The surface at stake here is a patch of helices on a death-on-curing (Doc) family toxin from Cytophagales, part of a type II toxin-antitoxin system. It mixes greasy side chains with acidic and basic ones, so a binder has to match both shape and charge. The binder is an antibody Fv, and the contacts followed below all come from its heavy chain. Both the structures and the shifts in binding described here come out of a computational model; nobody has measured them.

Target sequence: MITYQEALEIHQTLLEAFGGASGVREEGLLQSALDRPFAGFGESEFYKTPAEKAGAILESVVKNYPFVDGNKRTGYVLMRLLLRQFGADLQATQDEKYDFVISVASGQIAFPKIAAWIQNKLIAKGAR
Starting Fv, heavy then light chain: VH: EVQLVESGGGLVQPGGSLRLSCAASGFNLLIHLIHWVRQSPGKGLEWVARIFAMIDNIRYADSVKGRFTISADTSKNTAYLQMNSLRAEDTAIYYCSRRDYDNIYAFAYWGQGTLVTVSS VL: DIQMTQSPILLSASVGDRVTITCRASQDIDDYLAWYQQRTNGSPRLLIYSASKLASGVPSRFSGSRSGTDFTLTISSLQPEDIADYYCQQSYSLPLTFGAGTKVEIK

Binder residues carry the prefix H: (heavy) or L: (light) and are numbered straight along each chain, not by an antibody scheme. Target residues have no prefix. The patch offers acids (Glu6, Glu9, Glu16), bases (Arg80, Arg84) and greasy side chains such as Leu14, Phe18, Val77 and Leu81. The starting Fv is the first template, and each mutant is compared with the template of the moment.

Q: What happens with H:R99E/D102G, both in CDR-H3? In the template, H:Arg99 packs against Glu16 and forms a salt bridge with it, while H:Asp102 has no steady contact.

A: The pair is predicted to be very harmful, and the template stays. The model finds no placement it trusts, so there are no new contacts to read. A likely factor is charge: H:Glu99 would set one acid against another at Glu16.

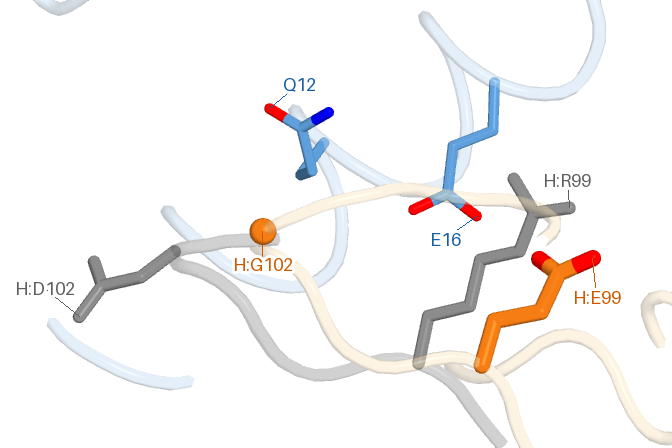
H:R99E/D102G near target residues Gln12 and Glu16, with old side chains gray, new ones orange and target residues blue. Here and below, any dashes link polar atoms that lie close in one sampled model; the text follows the consensus of the predictions, so the two can differ.

Q: How does H:L30I/F52K fare? H:Leu30 in CDR-H1 lies against Arg84, and H:Phe52 in CDR-H2 packs on Thr13 and Leu14.

A: Computed binding goes down sharply, and the template is kept. Again the pose is too uncertain to give contacts. Lysine is a plausible culprit, since it puts a charge where an aromatic ring had met Leu14, but the two edits are not separated.

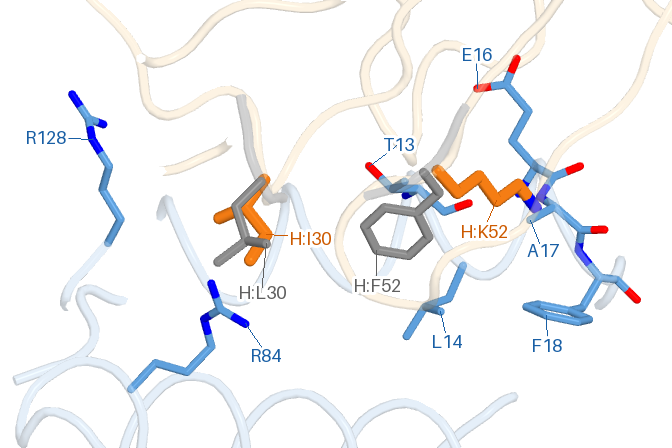
H:L30I/F52K laid onto the earlier pose, with target residues Thr13, Leu14, Glu16, Ala17, Phe18, Arg84 and Arg128.

Q: What about H:L30H/D102G? The first edit replaces the leucine resting on Arg84; the second again removes an aspartate that has no steady contact.

A: This mutant ranks worse, so the template does not change. H:His30 now sits against Arg128 instead of Arg84, and H:Gly102 touches nothing steadily. Histidine brings no negative charge to this basic corner, which may be part of the reason.

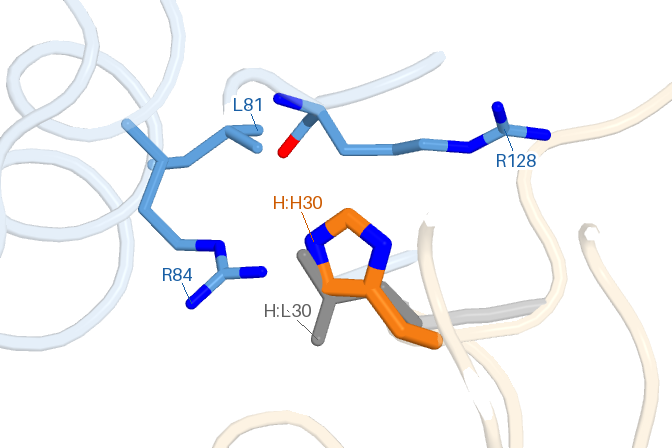
H:L30H near target residues Leu81, Arg84 and Arg128.

Q: Can four edits go in together, as H:L33V/F52L/I55E/Y101E? H:Leu33 packs on Thr13 and Glu16, H:Phe52 on Thr13 and Leu14, H:Ile55 (CDR-H2) on Phe18, and H:Tyr101 (CDR-H3) on Leu8 and Gln12.

A: The set is predicted to be harmless, with binding about level, and it is not carried forward. H:Glu55 gains a salt bridge with Arg80 and still packs on Phe18. Against that, H:Val33 keeps only Glu16, H:Leu52 keeps only Thr13, and H:Glu101 has just a faint touch on Gln12. Gains and losses may roughly cancel.

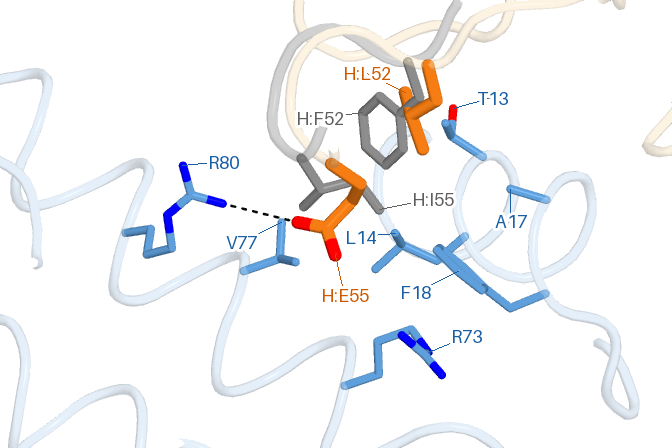
H:F52L and H:I55E near target residues Thr13, Leu14, Ala17, Phe18, Arg73, Val77 and Arg80.

Q: What does H:L30E/D102G do? The same leucine on Arg84 becomes an acid, again alongside the glycine at 102.

A: This mutant is predicted to strengthen binding, and it becomes the new template. H:Glu30 forms a salt bridge with Arg84, and the backbone of H:Gly102 hydrogen-bonds to Gln12. Compared with H:L30H/D102G, only residue 30 differs, so glutamate is favored over histidine there; opposite charges facing each other would explain it. How much the glycine adds is not isolated.

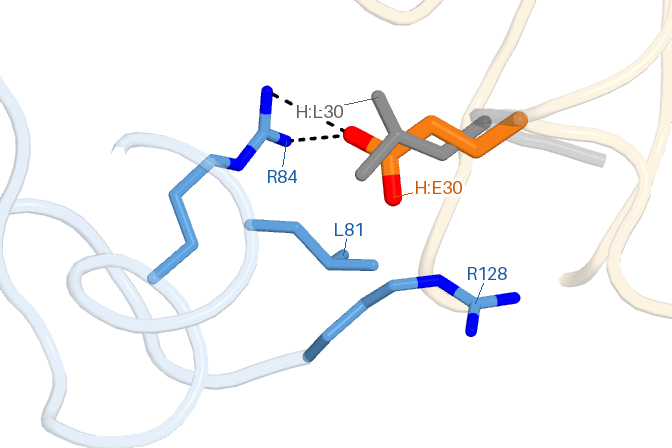
H:L30E near target residues Leu81, Arg84 and Arg128.

Q: On this template, what does H:I55E/N103D do? H:Ile55 packs on Phe18, and H:Asn103 in CDR-H3 only grazes Gln12.

A: It ranks far worse, and the template stays. Yet H:Glu55 makes its salt bridge with Arg80 and packs on Val77. H:Asp103 has no steady contact, and packing by H:Leu33 on Ala17 and by H:Tyr101 on Gln12 disappears. These modest losses do not fully explain so large a drop.

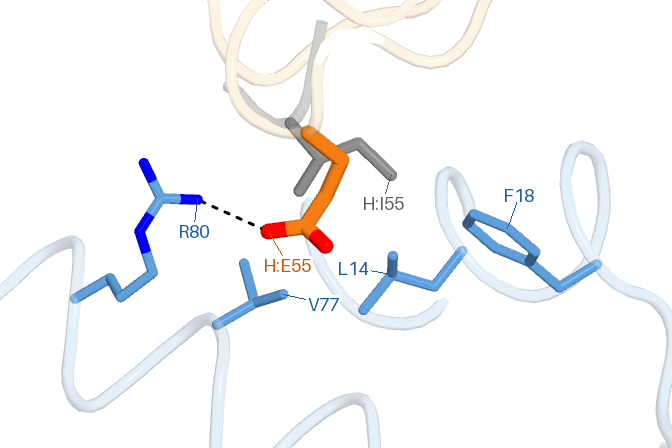
H:I55E near target residues Leu14, Phe18, Val77 and Arg80.

Q: What if H:I55E comes with other partners, as H:I55E/N57E/R99V/A106G? H:Ile55 packs on Phe18, H:Asn57 (CDR-H2) lightly brushes Ala17 and Phe18, H:Arg99 packs on Glu16, and H:Ala106 (CDR-H3) has no steady contact.

A: Computed binding goes up, and all four edits enter the template. H:Glu55 pairs with Arg80 and packs on Val77, H:Glu57 packs on Phe18, and H:Val99 still packs on Glu16. Elsewhere H:His35 hydrogen-bonds to Glu16 and H:Ile104 packs on Gln12 and Leu15, though H:Tyr101 leaves Gln12. The acid at 55 suits basic Arg80, but credit belongs to the group.

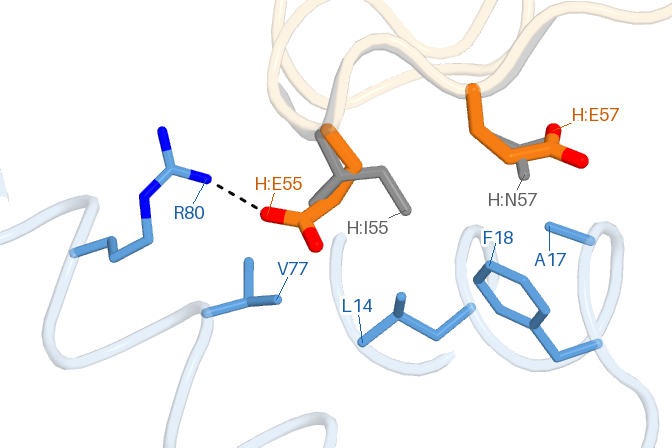
H:I55E and H:N57E near target residues Leu14, Ala17, Phe18, Val77 and Arg80.

Q: Does H:E55F/I104E change the picture? H:Glu55 holds Arg80 and packs on Val77; H:Ile104 packs on Gln12, Leu15 and Glu16.

A: The mutant is predicted to weaken binding greatly, so the template holds. H:Phe55 packs widely, on Leu14, Phe18, Tyr76 and Val77, but the salt bridge is gone. H:Glu104 scarcely meets Gln12, and the hydrogen bonds from H:Ile31 to Thr13 and from H:His35 to Glu16 are lost. An acid at 104 gives up greasy packing close to Glu16, a likely cost.

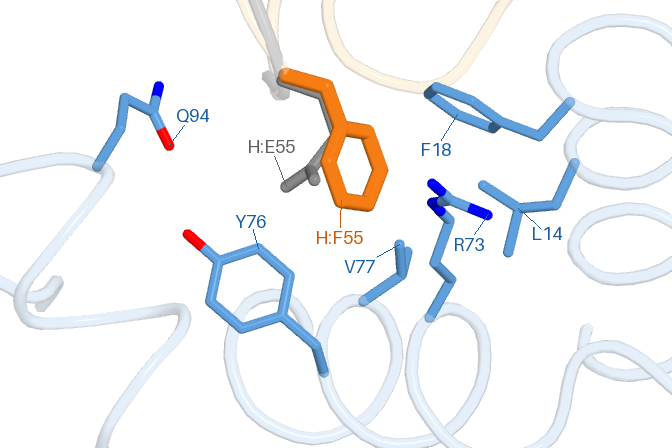
H:E55F, with the old binder laid onto the new pose, near target residues Leu14, Phe18, Arg73, Tyr76, Val77 and Gln94.

Q: How about H:L33A/R50F/F52L/E57R? H:Leu33 packs on Glu16 and Ala17, the side chain of H:Arg50 (CDR-H2) hydrogen-bonds to the backbone of Ala17, H:Phe52 packs on Thr13 and Leu14, and H:Glu57 packs on Phe18.

A: Far worse is the predicted ranking, and the template is unchanged. No confident pose emerges. Smaller side chains at 33 and 52 offer less to pack, and phenylalanine cannot replace the side-chain hydrogen bond of H:Arg50, but which edit matters most is unknown.

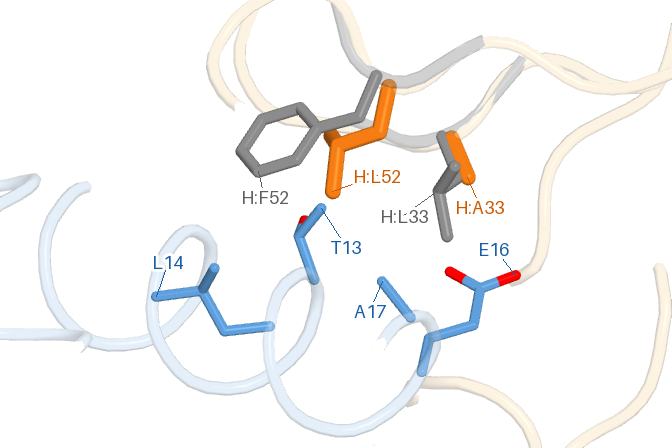
H:L33A and H:F52L laid onto the earlier pose, with target residues Thr13, Leu14, Glu16 and Ala17.

Q: What follows from H:I31E/G102A? H:Ile31 in CDR-H1 packs on Ile10 and its backbone hydrogen-bonds to Thr13; the backbone of H:Gly102 hydrogen-bonds to Gln12.

A: The edits are predicted to be strongly harmful, and the template stays. H:Glu31 keeps both contacts and adds Leu81, while H:Ala102 loses its bond to Gln12, as does H:Asp100. The contacts at 31 look intact, so the cost there may be that of placing a charge on a greasy spot with Glu6 and Glu9 nearby.

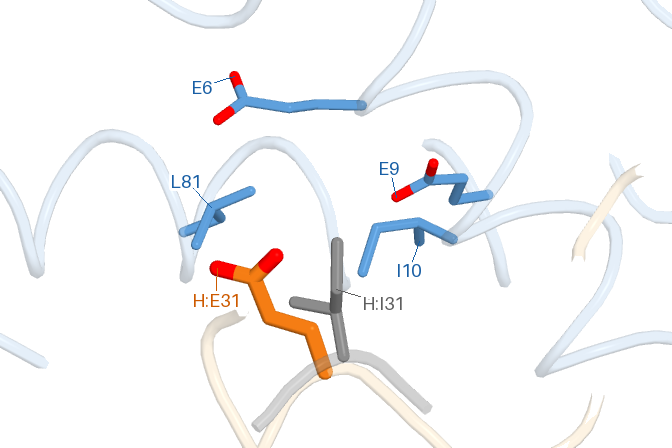
H:I31E near target residues Glu6, Glu9, Ile10 and Leu81.

Q: And H:D100Y/I104D, both in CDR-H3? The backbone of H:Asp100 hydrogen-bonds to Gln12, and H:Ile104 packs on Gln12, Leu15 and Glu16.

A: It ranks worse, leaving the template in place. H:Tyr100 keeps the backbone bond, H:Tyr101 packs on Gln12 and H:Tyr105 on Glu16. However, H:Asp104 has no steady contact and H:His35 loses its bond to Glu16. Swapping a greasy side chain for a small acid probably costs the packing at 104.

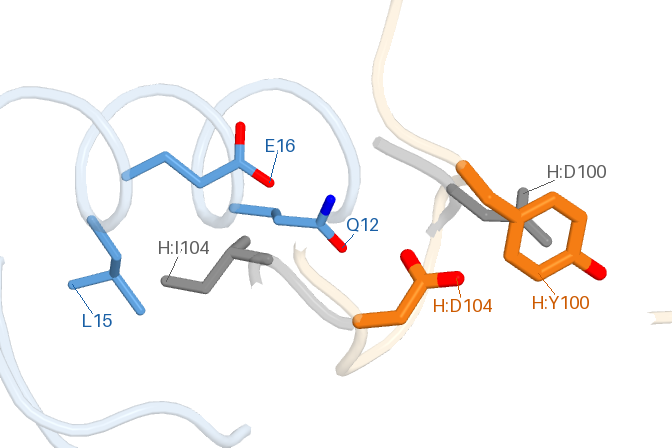
H:D100Y and H:I104D near target residues Gln12, Leu15 and Glu16.

Q: Where does H:E30L/E57N/N103D/Y105P land? H:Glu30 pairs with Arg84, H:Glu57 packs on Phe18, the backbone of H:Asn103 hydrogen-bonds to Gln12, and H:Tyr105 has no steady contact.

A: Computed binding goes down, and the template remains. H:Leu30 packs on Arg84 without a salt bridge, and H:Asn57 still packs on Phe18. H:Asp103 only skims Gln12 and Ser22, H:Pro105 touches nothing steadily, and H:Asp100, H:Tyr101 and H:Ile104 each lose a contact. H:Ile31 and H:Met54 gain packing on Leu81 and Arg84. Losing the charge pair at 30 is one plausible cost among several.

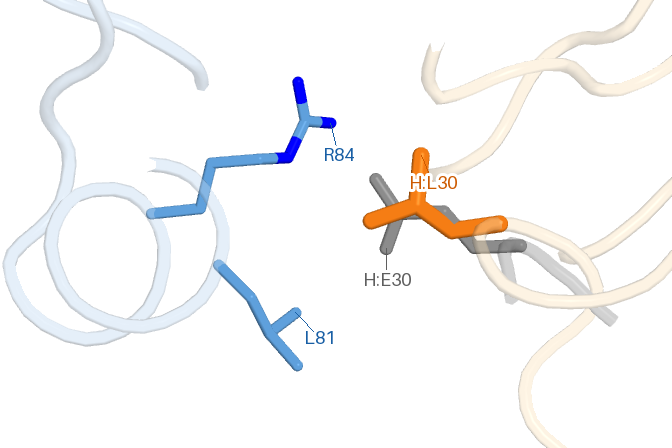
H:E30L near target residues Leu81 and Arg84.

Q: What does H:E30R/V99D do? H:Glu30 forms the salt bridge with Arg84, and H:Val99 packs on Glu16.

A: A large loss is predicted, and the template is retained. The pose is not confident. Both edits would set like charges together, arginine by Arg84 and aspartate by Glu16, which likely hurts, although their shares cannot be split.

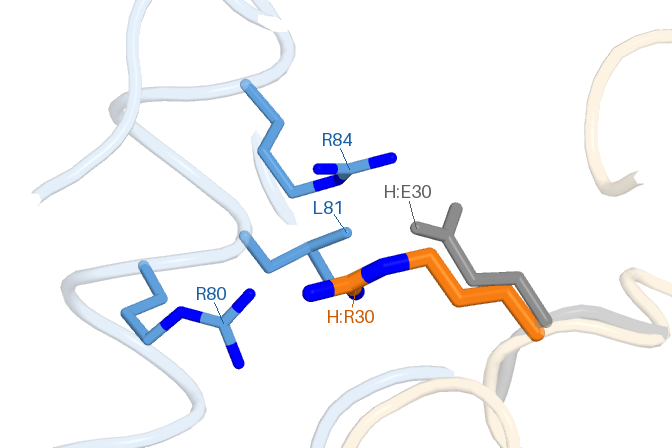
H:E30R laid onto the earlier pose, with target residues Arg80, Leu81 and Arg84.

Q: How does H:R50N/D100Y/N103P/I104L compare? The side chain of H:Arg50 bonds to the backbone of Ala17, the backbones of H:Asp100 and H:Asn103 bond to Gln12, and H:Ile104 packs on Gln12, Leu15 and Glu16.

A: This one ranks far worse, and the template carries on. With no reliable pose, the cause stays open. Proline at 103 has no backbone N-H to offer, and asparagine is shorter than arginine; either could matter.

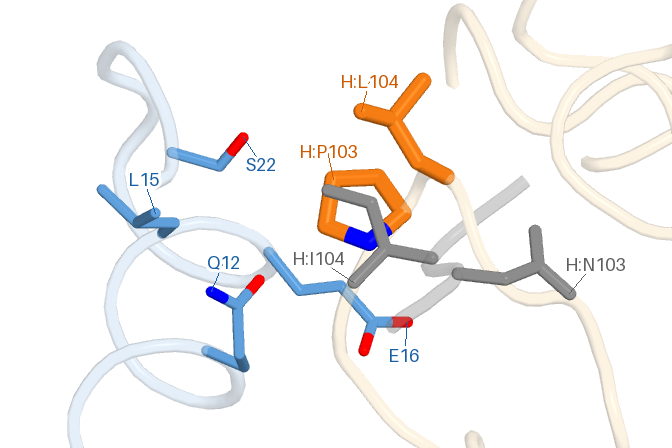
H:N103P and H:I104L near target residues Gln12, Leu15, Glu16 and Ser22.

Q: What of H:H35L/G102D? H:His35 in CDR-H1 hydrogen-bonds to Glu16, and the backbone of H:Gly102 bonds to Gln12.

A: It is predicted to be very harmful, so the template stands. The model offers no confident pose. Leucine cannot hydrogen-bond to Glu16 through its side chain, a likely loss, but the aspartate at 102 came along too.

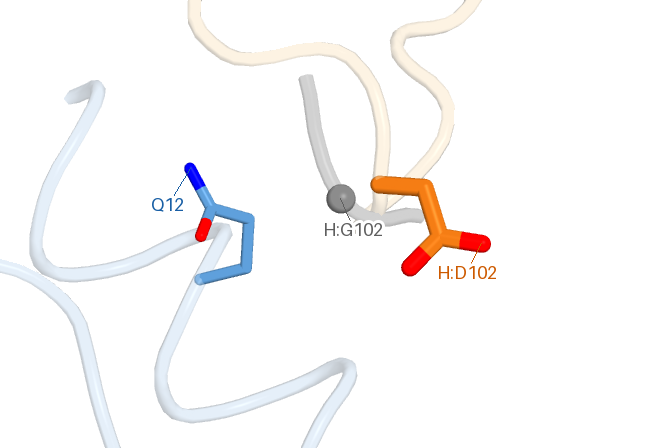
H:G102D near target residue Gln12.

The best design overall is therefore the template carrying H:L30E/I55E/N57E/R99V/D102G/A106G, which is predicted to rank far better than the starting Fv.

Final Fv, heavy then light chain: VH: EVQLVESGGGLVQPGGSLRLSCAASGFNLEIHLIHWVRQSPGKGLEWVARIFAMEDEIRYADSVKGRFTISADTSKNTAYLQMNSLRAEDTAIYYCSRVDYGNIYGFAYWGQGTLVTVSS VL: DIQMTQSPILLSASVGDRVTITCRASQDIDDYLAWYQQRTNGSPRLLIYSASKLASGVPSRFSGSRSGTDFTLTISSLQPEDIADYYCQQSYSLPLTFGAGTKVEIK

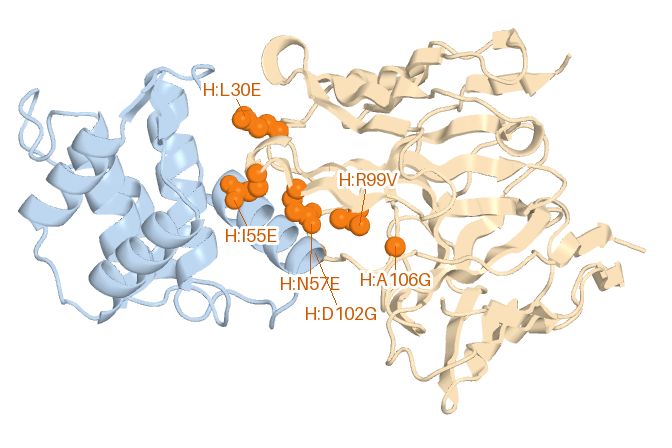
The whole final complex, target pale blue and binder pale orange, with the side chains that differ from the start as orange spheres.

What does this target want from a binder? The predictions favor acids facing its basic side: glutamate at H:30 for Arg84, where histidine does worse and leucine and arginine appear only in losing sets, and glutamate at H:55 for Arg80, although that edit's fortunes vary with its partners. Near Glu16 they favor the reverse. Both mutants with an acid at H:99 fall far behind, while valine is accepted, and H:His35 is best left to its hydrogen bond.

The greasy core calls for isoleucine at H:31 and H:104, leucine at H:33 and phenylalanine at H:52. Acids at H:31 and H:104 and lysine at H:52 all sit in losing mutants; leucine at H:52 is less clear, level in one set and far worse in another. H:Arg50 is worth keeping for Ala17. Around Gln12, the CDR-H3 backbone does the work, and glycine at H:102 with asparagine at H:103 is the favored pairing. Most of these edits were tried in company, so they are leanings, not proven rules.